# Side-chain substitutions at the interface of an antibody Fv with a DUF1652 domain-containing protein

The starting design is an antibody Fv modelled against a DUF1652 domain-containing protein, its two chains spread across the target's strands and adjoining loops and helices. All structures and binding changes described here are computational predictions rather than observations.

Target sequence: MFPLLQLCQIVESGFYPLSCTCTVNPDGSLRVTIIDPESGRVKLLITGVSTATLTSVRETANFIGELRTELKAGRRAFAG

Starting design: VH: QVQLQESGPGLVKPSETLSLTCTVSGFPINDYLWHWVRQAPGKGLEWLGVIFGDIYINYNTPFTSRLTISVDTSKNQFSLKLSSVTAADTAVYYCARGRGDTLVHWGQGTLVTVSS VL: EIVLTQSPDFQSVTPKEKVTITCRASQSVGKHLHWYQQKPDQSPKLLIKHISQSMSGIPSRFSGSGSGTDFTLTINSLEAEDAATYYCQQFNGMSITFGQGTKLEIK

The predicted pose of the binder on its target:
Amino acid sequence: MFPLLQLCQIVESGFYPLSCTCTVNPDGSLRVTIIDPESGRVKLLITGVSTATLTSVRETANFIGELRTELKAGRRAFAG
Amino acid sequence: QVQLQESGPGLVKPSETLSLTCTVSGFPINDYLWHWVRQAPGKGLEWLGVIFGDIYINYNTPFTSRLTISVDTSKNQFSLKLSSVTAADTAVYYCARGRGDTLVHWGQGTLVTVSS
Amino acid sequence: EIVLTQSPDFQSVTPKEKVTITCRASQSVGKHLHWYQQKPDQSPKLLIKHISQSMSGIPSRFSGSGSGTDFTLTINSLEAEDAATYYCQQFNGMSITFGQGTKLEIK
């Protein structure tokens, strides 16, 4: 539903005060890297994220919420 | 001052394996993205690949069959192996620390010449 | 594969003049476009990230602009130390590509 670059911008905005880089892979899936803005340490890396369910603001907010939960749990990387 | 240092043989024979190590100080190896980039003499920059711990590795498409990047956590190093080299693989090889989608710290580079 | 095409390949420039280097992407890269400086016999150095964000310690005469597929690095008052090759770079989640480089020399 969203243009994929716009979807990435929305995801990138969801992790303040951490920095987030969200890019679109050639196959249309997302790569999300969340870093500590002072040190640059990687706090969470997820790749291969399907956009099939990210078709609305609500679904995208739910996805961001899931990732914030994984950050609080201390998980650093996984494939989506 | 130097936080990343490439090391390895400067001369490699055709058909053999080019092997380089980047020694990192001040940055725990498993906390950052690490890149290899090369530059043939007089030419531009060519990205080879990236590694994050034992979790994520990605190679530039032309190199997928020949390139291996690995991490040694105990030595705080990451390494490159490029098999079946030819003269076209002669280049300065750089290691670099990633920050998001950028390469913020670079080693000094090491020239590897592929020659009989 | 995203191809980045820089223009010009080479430019001989006079000190204190304004220099403009362009980078065109084969498809939109959003804000994931960065600029590097490589002086002779040195490693590349990140100058500007995300189109227009200057790195710490970079002189204010360097600026970046652009959007979508068309990006520009500007040096407002060239100094002799700016003689170098400049590269744009993108990261599309899978691979990094660099532009072919723009070499600046001082007249």

Numbering is sequential along each chain. Binder residues are marked HC (heavy chain) or LC (light chain), and unmarked residues belong to the target.

HC D31 forms salt bridges with R41 and R76 and pairs its backbone with that of V42. Nearby, HC Y32 rests on G40 and R41, HC F52 on V42 and A77, and HC Y56 on R31 and L45. LC K31 and LC H32 engage E12, while the third light-chain loop meets T23, N25, P26 and R31. Each step modifies the parent sequence, meaning the best design so far, and is compared with it.

1. Think of HC D31Y + HC L33R as a large predicted downgrade to binding. In the parent, the aspartate pairs with R41 and R76 and the leucine lies against V42. The variant cannot be placed reliably, but removing a negative charge and adding a positive one near two target arginines is plausibly unfavorable.

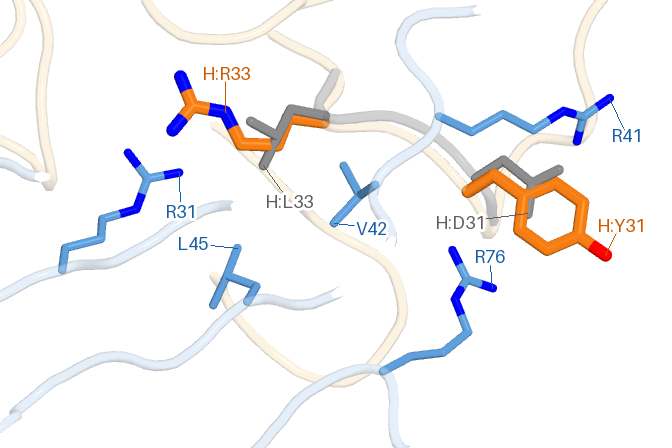
HC D31Y + HC L33R laid onto the parent's pose, with old side chains gray, new ones orange, and target R31, R41, V42, L45 and R76 blue. Each close-up shows one of several predicted models, with close polar atoms joined by dashes; the text counts only contacts that most of the models share.

2. If HC N30E + HC I55L goes ahead, the parent sequence is expected to be matched as a binder. HC 30 bonds to R76 through its backbone, which glutamate preserves, and leucine meets A77 as isoleucine does. HC R99 also gains contact with I35, but the parent is retained.

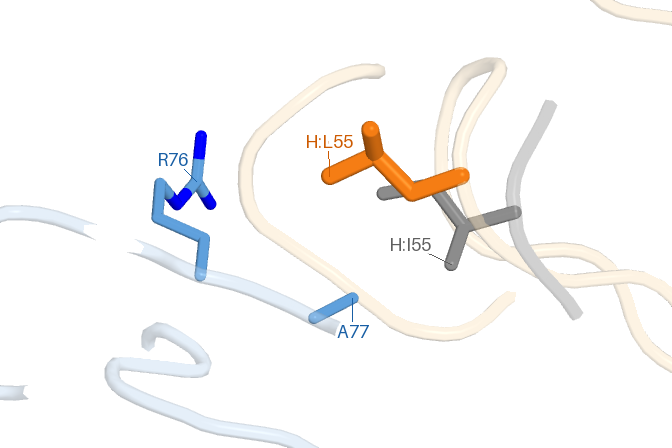
HC I55L with target R76 and A77.

3. HC F52I leaves the binder's predicted hold on the target far looser. The parent's ring covers V42 and A77, whereas the variant has no dependable pose. A smaller, branched side chain probably cannot replace that flat surface, despite being hydrophobic.

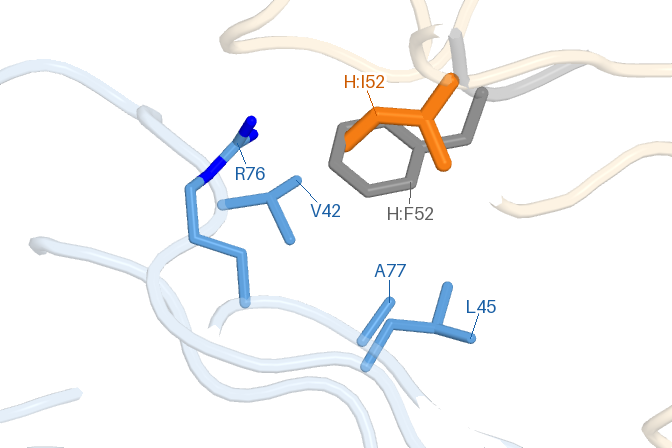
HC F52I with target V42, L45, R76 and A77.

4. Following HC R97L + LC F91M, the target is predicted to be bound about as well as by the parent, which stays. HC R97 only grazes S39, so leucine forfeits little. Methionine merely brushes R31, where the ring sat firmly, and LC M94 leaves P26; a new hydrogen bond from the LC G93 backbone to R31 may compensate.

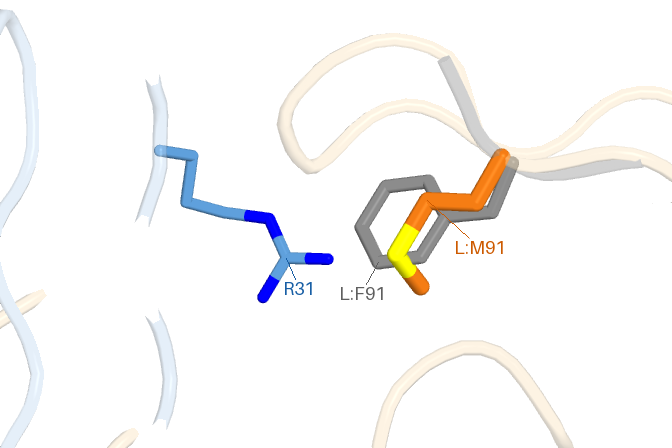
LC F91M with target R31.

5. Owing to HC R99Y + LC N92W, the modelled complex strengthens, and both substitutions enter the parent sequence. Tyrosine keeps the hydrogen bond to the P37 backbone while settling against I35, P37 and G40. Where asparagine skims the surface, tryptophan covers L4, L5, C8, T23 and V24 and pairs its backbone with that of V24. Burial of these largely nonpolar patches probably outweighs contacts lost by LC H32 and LC M94, although the credit cannot be divided between the two rings.

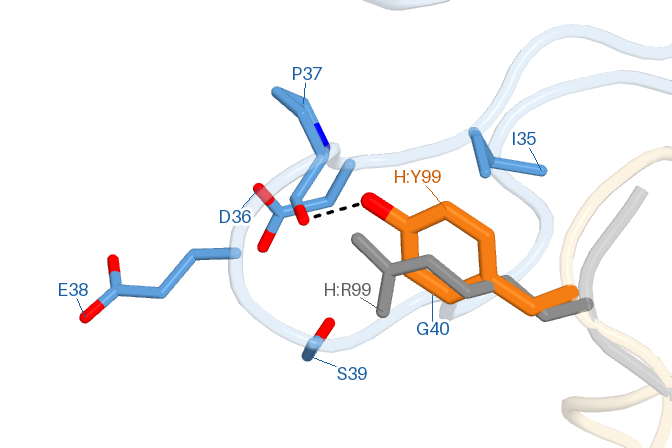
HC R99Y with target residues I35 through G40.

6. In terms of predicted binding, LC W92F puts the binder on par with the parent. Phenylalanine loses L4 but retains L5, C8, T23, V24 and the backbone pairing, suggesting that a smaller aromatic suffices. Tryptophan remains in the parent.

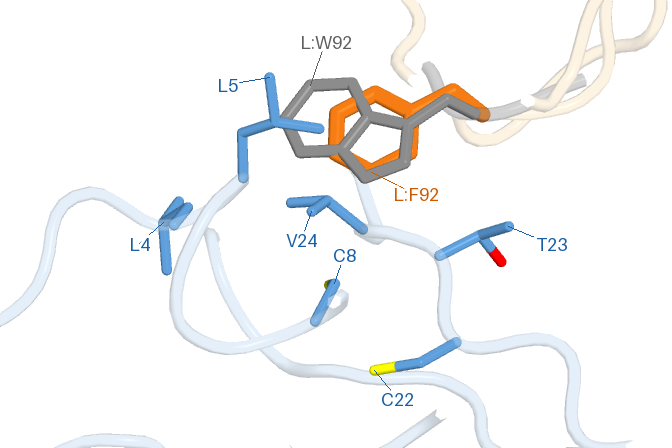
LC W92F with target L4, L5, C8, T23 and V24.

7. Think of HC Y32N + LC V29E as a severe downgrade to computed binding. The parent's tyrosine lies across G40 and R41, and its valine just reaches L5. No trustworthy pose emerges for the variant, so the cause could be the missing ring, a charge that disturbs the light-chain loop, or both.

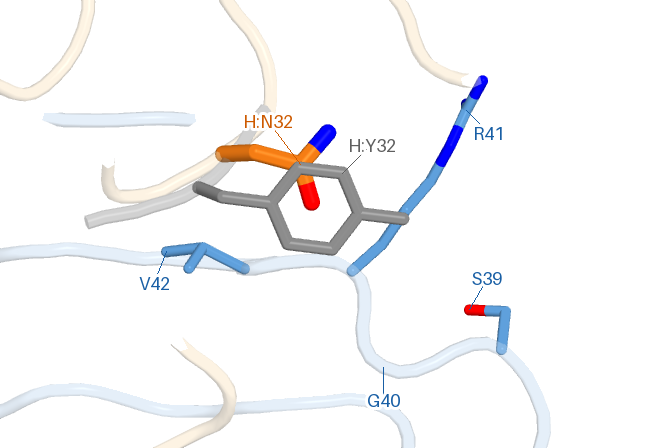
HC Y32N with target S39, G40, R41 and V42.

8. If HC F52Y is made, the variant is expected to match the parent as a binder. Tyrosine keeps V42 and L45, though not A77. Set against isoleucine in step 3, this suggests that the ring is the important feature. Phenylalanine is kept.

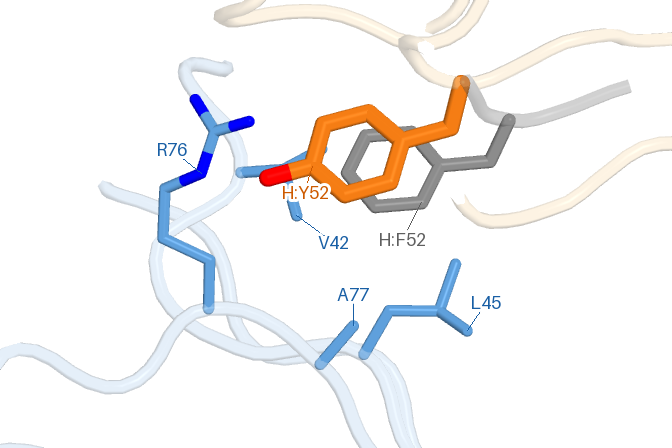
HC F52Y with target V42, L45, R76 and A77.

9. HC I55T + HC R97G leaves the modelled hold looser than the parent's. Threonine gives up contact with A77, and glycine removes the hydrogen bond that HC R97 has made to the S39 backbone since step 5. Either loss could matter, as could the flexibility of glycine.

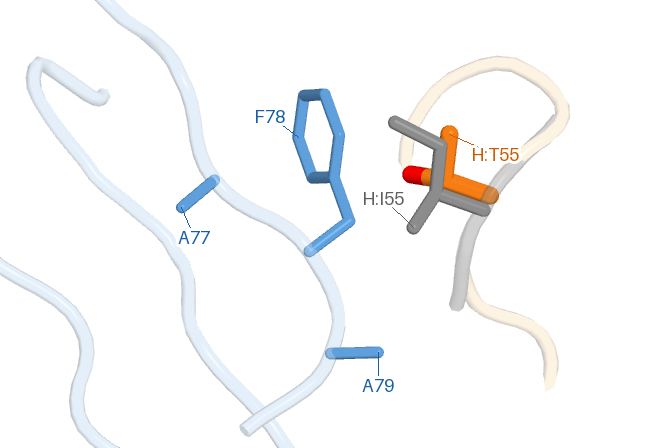
HC I55T with target A77, F78 and A79.

10. Following LC W92L + LC M94L, the target is predicted to be bound less well. Of the tryptophan's partners, LC L92 retains only L5, and the backbone pairing with V24 disappears. Contact at LC 94 shifts from P26 to N25. Reduced coverage at LC 92 is a likely cause, though it is not isolated.

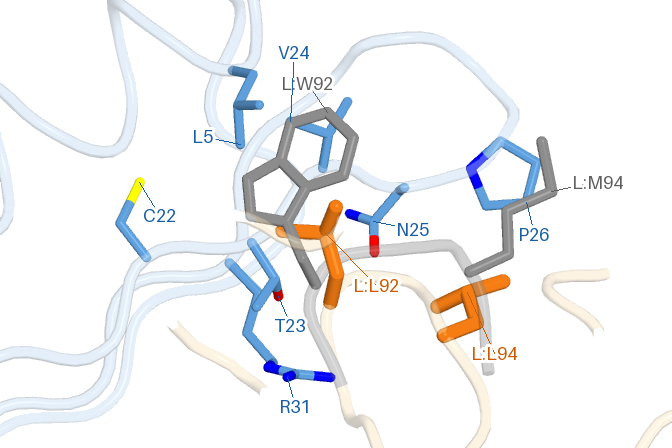
LC W92L + LC M94L with target L5, T23, V24, N25 and P26.

11. With HC R97T + HC Y99W, the modelled complex stays about as strong as before, and the parent stands. Tryptophan trades I35 and P37, including the hydrogen bond, for E38 and S39 while keeping G40. Threonine loses the arginine's bond to S39. This target loop appears to accept either ring without requiring those hydrogen bonds.

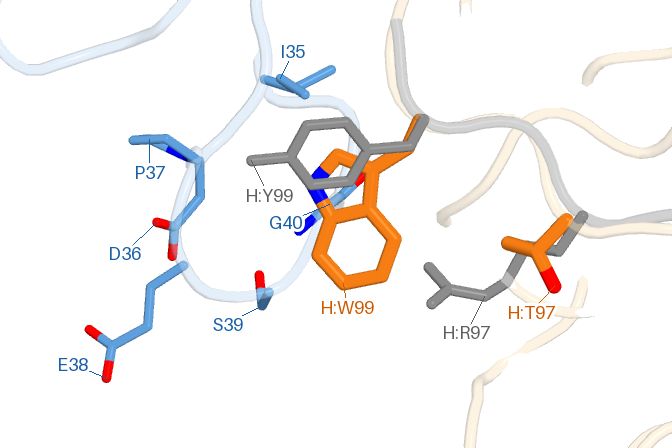
HC R97T + HC Y99W with target residues I35 through G40.

12. In terms of binding the target, HC I55R is predicted to make the binder superior to the parent, and it is carried forward. Arginine lies against A77 just as isoleucine does, so the contacts do not explain the gain.

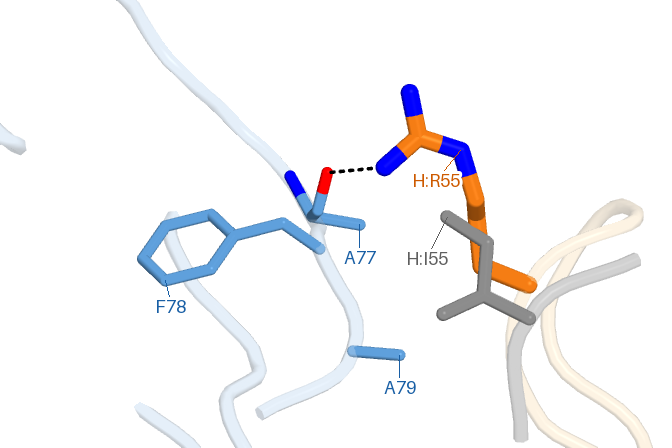
HC I55R with target A77, F78 and A79.

13. Think of LC H32Y + LC W92N as a predicted downgrade to binding. Tyrosine preserves the hydrogen bond to E12 and adds contact with T21 and T23. Asparagine, however, only skims V24, N25 and P26, whereas tryptophan covers L5, T23 and V24. That loss seems to exceed anything the tyrosine offers.

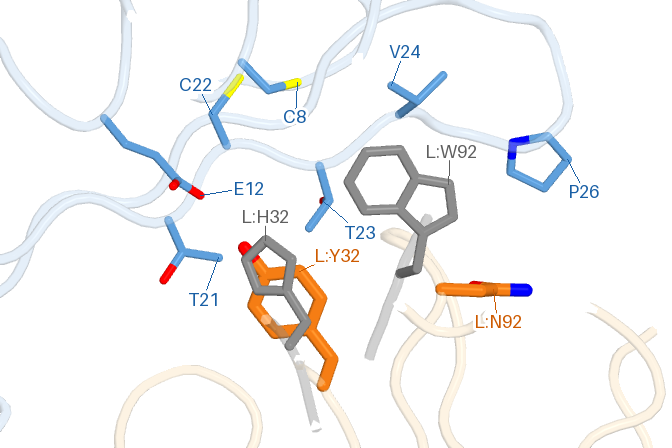
LC H32Y + LC W92N with target E12, T21, T23, V24 and P26.

14. If HC D31V + LC W92I goes ahead, the parent is expected to be the better binder by far. Valine keeps contact with R41 and the backbone bond to V42 but cannot form either salt bridge. Isoleucine retains T23 while losing L5 and V24. Together with step 1, this suggests that the charge at HC 31 matters, although neither step tests it alone.

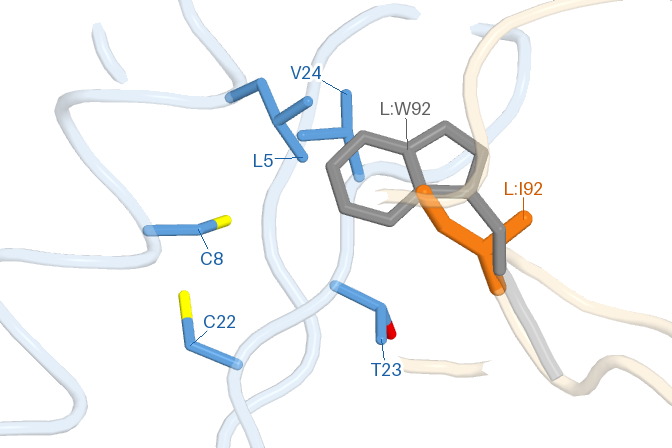
LC W92I with target L5, C8, T23 and V24.

15. HC R55A + LC W92L leaves the computed hold on the target looser. Alanine scarcely reaches A77, leucine keeps only T23, and HC Y56 parts from R31. Both substitutions shrink side chains at the interface, and new contacts elsewhere apparently do not make up the difference.

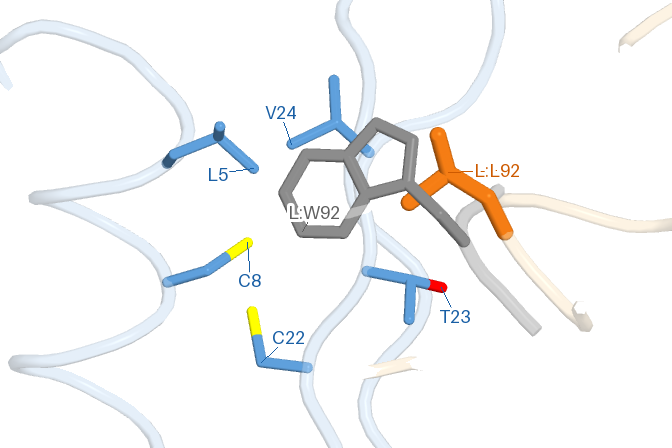
LC W92L with target L5, C8, T23 and V24.

16. Following LC G30R + LC I96T, the target is predicted to be bound better, and both substitutions join the parent. Glycine hardly meets L5, whereas arginine extends along L5 and Q9 and forms a salt bridge with E12. LC F91 and LC W92 also gain hydrogen bonds, to R31 and the V24 backbone respectively, while HC Y56 loses its bond to R31. LC 96 makes no stable target contact in either form, so the arginine is the likelier cause, though an indirect effect of threonine remains possible.

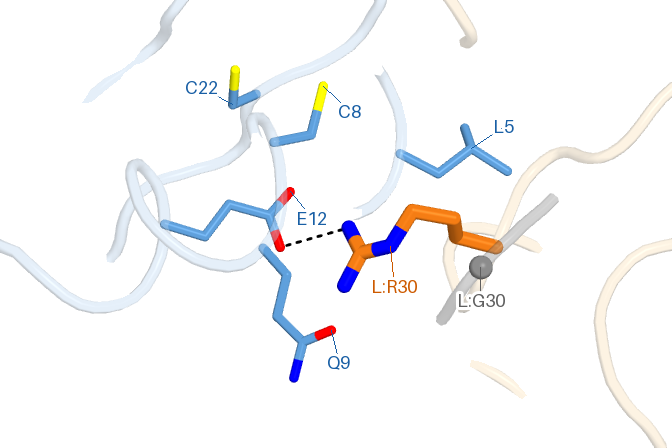
LC G30R with target L5, C8, Q9 and E12.

17. Owing to LC R30G + LC W92N, the modelled complex weakens, and the parent is retained. These reversions remove the arginine's salt bridge to E12 and its contact with Q9, and leave only glancing contact with L5 and V24. LC F91 and LC G93 also lose backbone hydrogen bonds, suggesting that the larger side chains help seat the third light-chain loop.

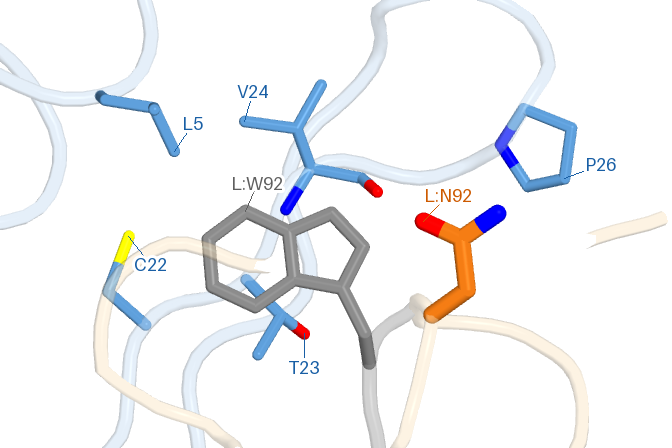
LC W92N with target L5, T23, V24 and P26.

The best design overall comes from step 16. It carries HC I55R + HC R99Y + LC G30R + LC N92W + LC I96T and is predicted to bind far better than the starting design, with a confidently modelled interface.

Final design: VH: QVQLQESGPGLVKPSETLSLTCTVSGFPINDYLWHWVRQAPGKGLEWLGVIFGDRYINYNTPFTSRLTISVDTSKNQFSLKLSSVTAADTAVYYCARGYGDTLVHWGQGTLVTVSS VL: EIVLTQSPDFQSVTPKEKVTITCRASQSVRKHLHWYQQKPDQSPKLLIKHISQSMSGIPSRFSGSGSGTDFTLTINSLEAEDAATYYCQQFWGMSTTFGQGTKLEIK

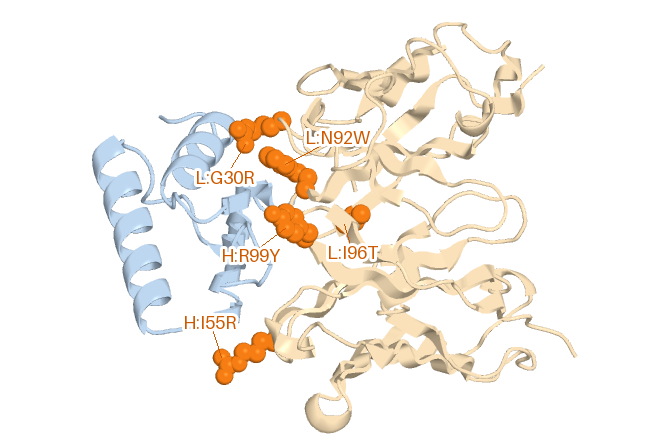
The whole final complex, with the target pale blue, the binder pale orange, and side chains that differ from the start as orange spheres.

In the heavy chain, the predictions favor aspartate at HC 31, facing R41 and R76, and aromatic rings against the target's loops and strands. These are tyrosine at HC 32 over G40 and R41, phenylalanine or tyrosine at HC 52 over V42 and L45, and tyrosine or possibly tryptophan at HC 99 on the loop ending near G40. Arginine is preferred to isoleucine at HC 55, for reasons that remain unclear.

In the light chain, they favor tryptophan or phenylalanine at LC 92, spanning L5, T23 and V24, and arginine at LC 30, joining LC H32 at E12. They argue against isoleucine at HC 52 and, on the less direct evidence of paired substitutions, against removing the HC 31 charge or the HC 32 ring, shortening HC 55, or placing asparagine, leucine or isoleucine at LC 92.